Q: The target is a DNA primase/nucleoside triphosphatase C-terminal domain-containing protein from Enterobacterales, possibly just one domain of it: MQTFRDPMTARTLLQSQQNSDEALCIKRDADPTFDFCGYLEALPEPDGMYMGNANIIPRQPRLYLYHAYLVYMEAHGYRNALSLTMFGKGLSAMLKEYGLNYDKRRTNQGMQTNLALREESNADWLPKCDEPTAT

The starting binder is a nanobody: QVQLVESGGGLVQAGGTLKLSCAASGSTSNIQSMAWYRQAPGKQRELVASISSSGTTYYADSVKGRFTISKDNAENTLYLRMNSLKPEDTAVYYCKARLLTPYEFLNYWGQGTQVTVSS

How does it sit?

A: Mostly on CDR3. Numbering each chain sequentially, binder F105 lies against target G48, M49, Y50 and L63, with R98, L100, P102 and E104 touching nearby. Binder L47 and Y58 rest on target P44, while N107 and W109 hydrogen-bond to target E119. All structures and binding changes here come from a model's predictions, not from measurement.

Q: What does Y58M/F105Y do? Y58, in CDR2, rests on target P44, and F105 covers the patch around target M49.

A: Predicted affinity falls, and no reliable pose emerges. The added hydroxyl may suit that largely nonpolar patch poorly, but either replacement could be responsible.

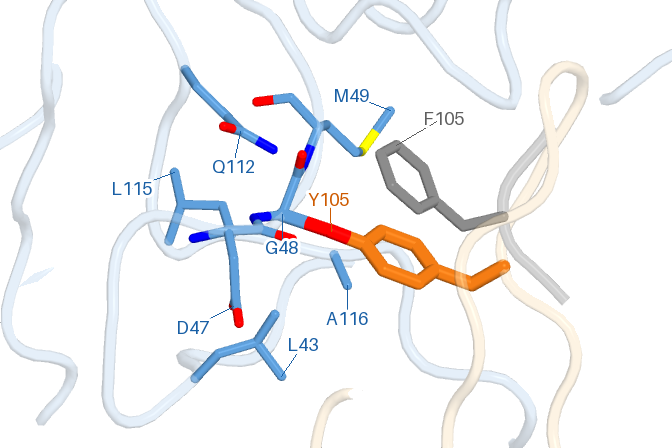
F105Y near target G48, M49 and A116, with the old side chain gray, the new one orange and target residues blue. Only one of the repeated predictions is pictured each time, with dashes for its possible hydrogen bonds; a bond that most other predictions lack is treated as absent in the text.

Q: And Q32T/R98Y? Q32, in CDR1, grazes target D47 and Q112. R98 touches target L43 and hydrogen-bonds to the D47 backbone.

A: This variant is more likely to bind, by the model, and becomes the running best. T32 packs against D47, while Y98 hydrogen-bonds to target E41 and lies against E41, L43 and A116. The pose shifts, bringing binder S50 onto target P44 in place of L47 and Y58. Tyrosine plausibly suits this mixed polar and nonpolar spot, though the replacements share the credit.

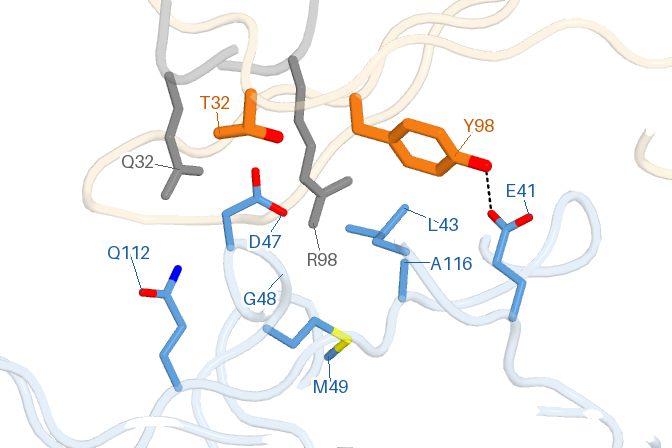
R98Y and Q32T beside target E41, L43 and D47.

Q: L106, in CDR3, has no lasting target contact. What about L106R?

A: It is predicted to stabilize the complex and is carried forward. R106 meets target C129, and salt bridges appear from binder K96 to target E120 and binder E104 to target R62. Positive charge probably suits this acidic neighborhood, although R106 forms no salt bridge itself.

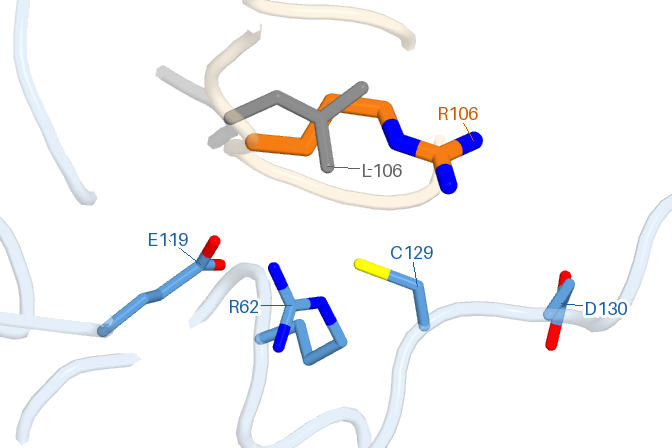
L106R near target E119, C129 and D130.

Q: How does T57I/F105N fare? T57, in CDR2, makes no regular contact. F105 now touches target L43, G48, M49 and A116, and pairs backbone to backbone with R62.

A: Predicted affinity is about unchanged, so the running best stays. I57 remains uninvolved. In a shifted pose, N105 hydrogen-bonds to the backbones of target R62 and L117, perhaps offsetting lost nonpolar packing.

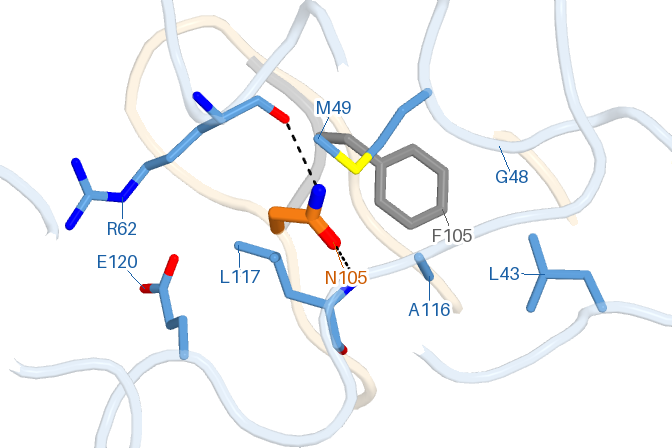
F105N among target M49, R62 and L117.

Q: What about I51R/L100D? I51, in CDR2, brushes target P44, and L100 leans on target Y50.

A: The variant is far less likely to bind, by the model, and has no dependable pose. Aspartate may be unwelcome near target D47, or arginine may disturb the nanobody's core, where position 51 usually points.

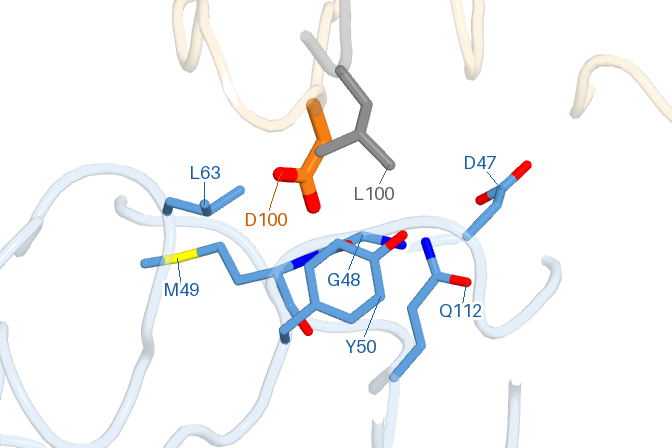
L100D, laid onto the earlier design's pose, near target D47, Y50 and L63.

Q: And L100F alone, at that same contact with target Y50?

A: Predicted affinity falls. F100 reaches both Y50 and target L63, but the salt bridges from binder K96 and E104 disappear, as does binder Y103's backbone hydrogen bond to target Q60. The bulkier ring may nudge the loop out of place.

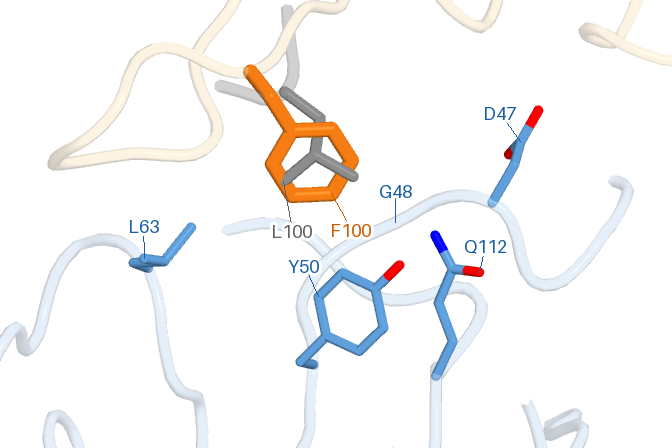
L100F beside target Y50 and L63.

Q: T32 sits against target D47, and Y103 has that backbone bond to target Q60. What does T32N/Y103N do?

A: The pair is predicted to destabilize the complex. N32 hydrogen-bonds to the D47 backbone and N103 keeps the Q60 bond, yet the same salt bridges vanish. The local contacts do not explain why.

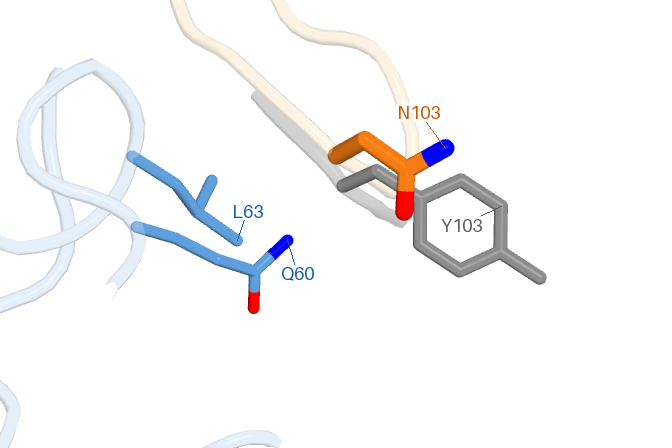
Y103N near target Q60 and L63.

Q: What happens with Y98R/N107D? Y98 engages target E41 and L43, and N107 hydrogen-bonds to target E119.

A: Predicted affinity falls steeply. The binder adopts a different pose, with R98 forming a salt bridge to target D47 and D107 lying near that same negative charge. Losing the tyrosine and placing an acid where E119 was the partner could both contribute.

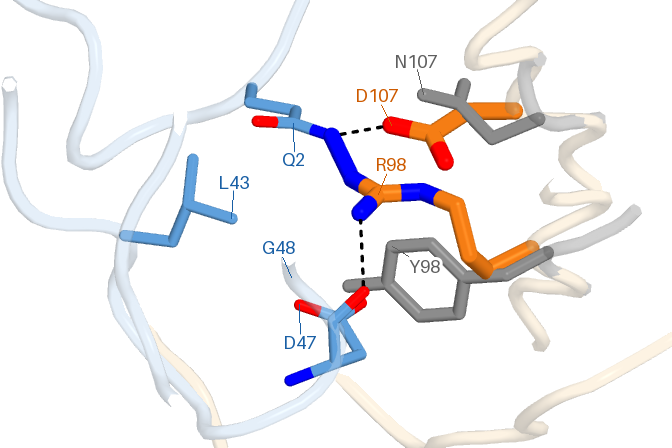
Y98R and N107D near target L43 and D47, with the old binder laid onto the new pose.

Q: And T101P/F105M? T101 only skims target L63, while F105 occupies the patch around target M49.

A: By the model, this variant is much less likely to bind. M105 keeps most of phenylalanine's contacts, missing target L43, and P101 holds none steadily. Binder T32 and L100 lose their packing, and K96 its salt bridge. Proline may distort CDR3, though its effect is not isolated.

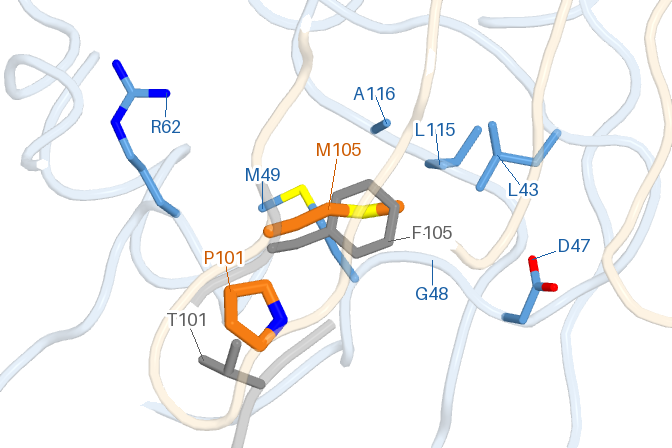
F105M and T101P with target G48, M49, R62 and A116.

Q: How about Y103H/E104W? Y103's backbone bonds to target Q60. E104 forms a salt bridge with target R62 but sits close to negatively charged D130.

A: Predicted affinity drops. H103 only grazes target Q60 and L63, and W104 rests on target E131, away from R62. Giving up the Q60 and R62 interactions together may be the cost.

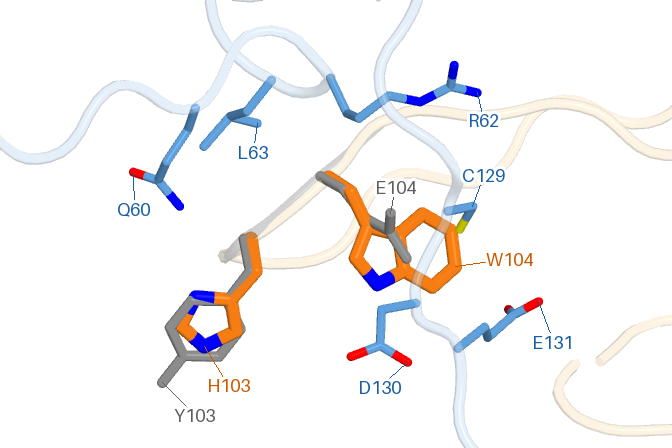
E104W and Y103H near target Q60, R62 and E131.

Q: Binder S50, in CDR2, touches target P44, and R106 touches target C129. What comes of S50N/R106F?

A: The model makes binding less likely. N50 stays on P44, but F106 finds no stable contact, the pose shifts and binder K96 loses target E120. That fits a preference for arginine at 106, though S50N could contribute.

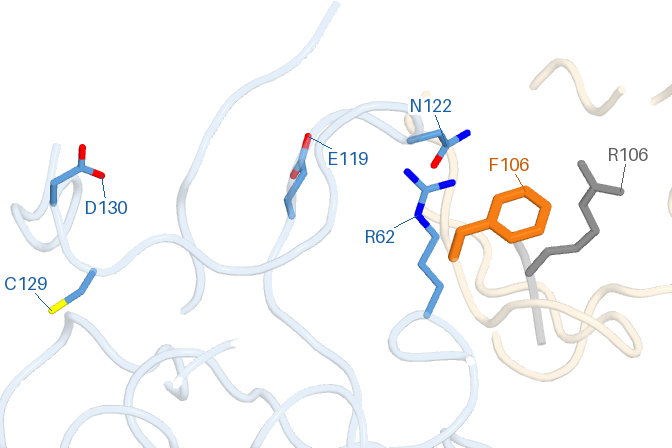
R106F near target E119, C129 and D130.

Q: What about E104Y/F105L? E104 lies between target R62 and D130, and F105 covers target L43, G48, M49 and A116.

A: Predicted affinity rises, making this the running best. Y104 spreads across target R62, C129, D130 and E131. L105 retains G48, M49 and A116, and its backbone adds hydrogen bonding to R62. Removing repulsion from D130 may outweigh the lost salt bridge, or leucine may simply fit better.

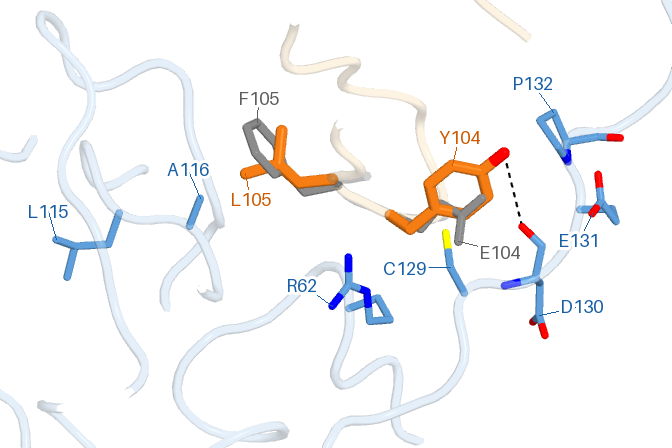
F105L and E104Y with target R62, A116, D130 and E131.

Q: And L99K/L105N? L99, in CDR3, has no persistent target contact, while L105 holds the M49 patch and R62 on the target.

A: These replacements are predicted to destabilize the complex severely, and no trustworthy pose remains. L99 may support the loop's shape, but this variant cannot separate that from the loss of L105.

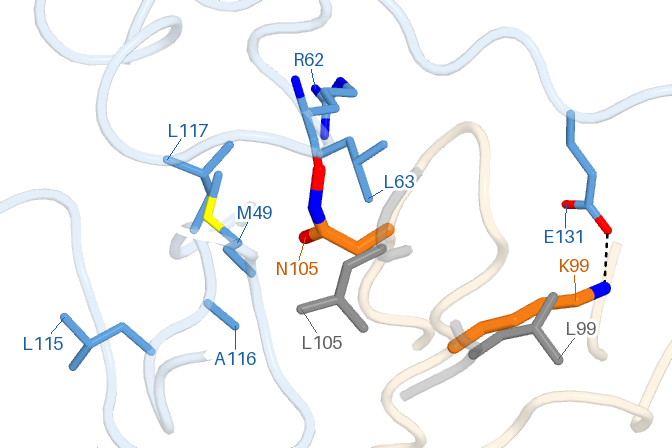
L105N and L99K with target M49, R62 and A116.

Q: What does L105N do alone, replacing the leucine on target G48, M49 and A116?

A: Predicted affinity falls, though less sharply, suggesting that L99K does additional harm. N105 again bonds to the backbones of target R62 and L117, but leaves G48 and A116. The pose shifts, and binder S50, S52 and T56 lose contacts with target P44 and E45. A trade that roughly matches phenylalanine in the earlier design apparently cannot match leucine here.

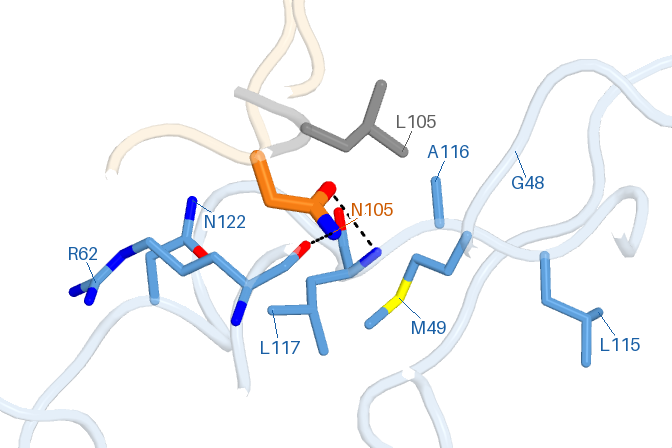
L105N among target M49, R62 and L117.

Q: Y104 lies across target R62, C129, D130 and E131. What about Y104Q?

A: Predicted affinity holds about level, and Y104 stays. Q104 keeps those contacts except E131 and hydrogen-bonds to the D130 backbone. An aromatic ring therefore seems dispensable, provided an uncharged side chain reaches both R62 and D130.

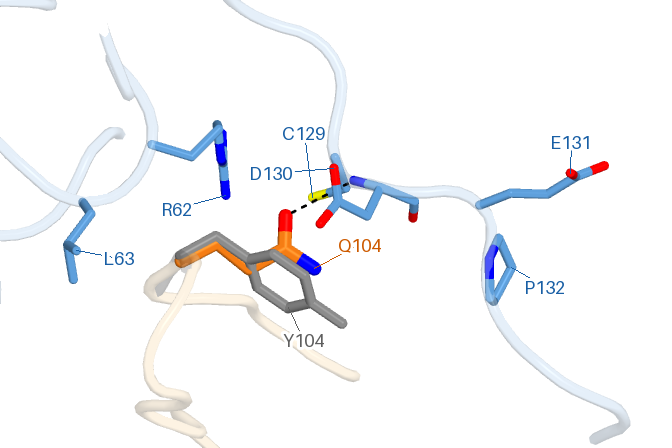
Y104Q beside target R62, C129 and D130.

Q: And S54G/L105N? S54, in CDR2, hydrogen-bonds to target E45, and L105 sits on the target's M49 patch.

A: Binding becomes far less likely, by the model. N105 makes the same backbone contacts as before, G54 lets go of E45, and binder Y98 loses target E41. Since L105N alone costs less, the serine probably matters, through its hydroxyl or by keeping CDR2 less flexible.

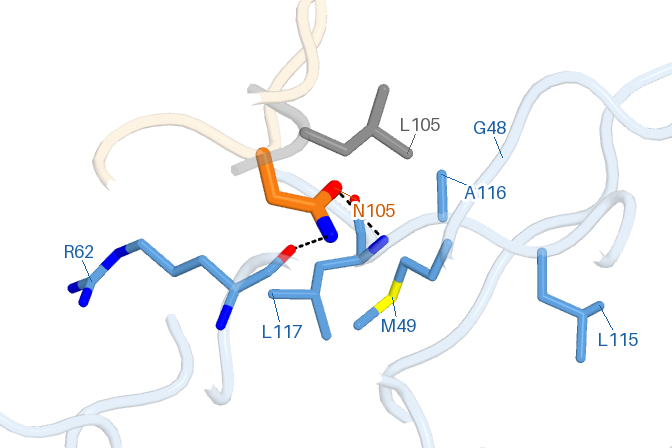
L105N near target M49, R62, A116 and L117.

Q: Which design is best overall?

A: The one carrying Q32T/R98Y/E104Y/F105L/L106R, whose modelled interface is confident and whose predicted affinity is far above the start's: QVQLVESGGGLVQAGGTLKLSCAASGSTSNITSMAWYRQAPGKQRELVASISSSGTTYYADSVKGRFTISKDNAENTLYLRMNSLKPEDTAVYYCKAYLLTPYYLRNYWGQGTQVTVSS

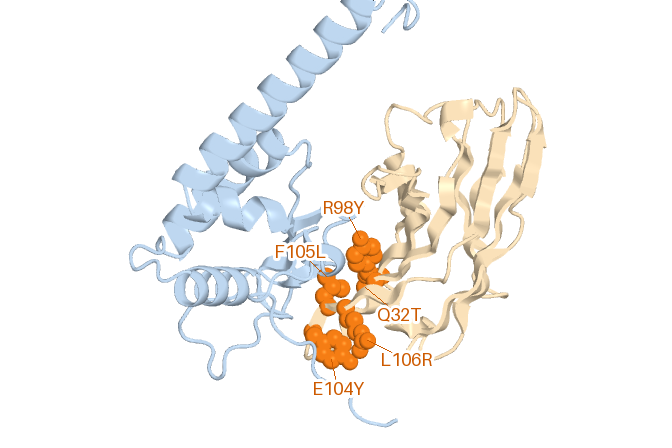
The whole final complex, with the target pale blue, the binder pale orange and side chains that differ from the start as orange spheres.

Q: What does this target want from a binder?

A: The predictions favor a CDR3 with leucine at 105, covering target G48, M49 and A116 while its backbone pairs with R62. They favor tyrosine at 98 against target E41 and L43, uncharged tyrosine or glutamine at 104, and arginine at 106. Binder K96 supplies positive charge for target E41 and E120, and N107 rests on E119. Small hydroxyl-bearing residues complete the interface: T32 on target D47, and S50, S52, S54 and T56 around target P44 and E45.

They disfavor phenylalanine at 100 and asparagine in place of L105. Aspartate at 100 or 107, arginine at 51, lysine at 99, proline at 101 and glycine at 54 also look worth avoiding, though each appears only alongside another replacement.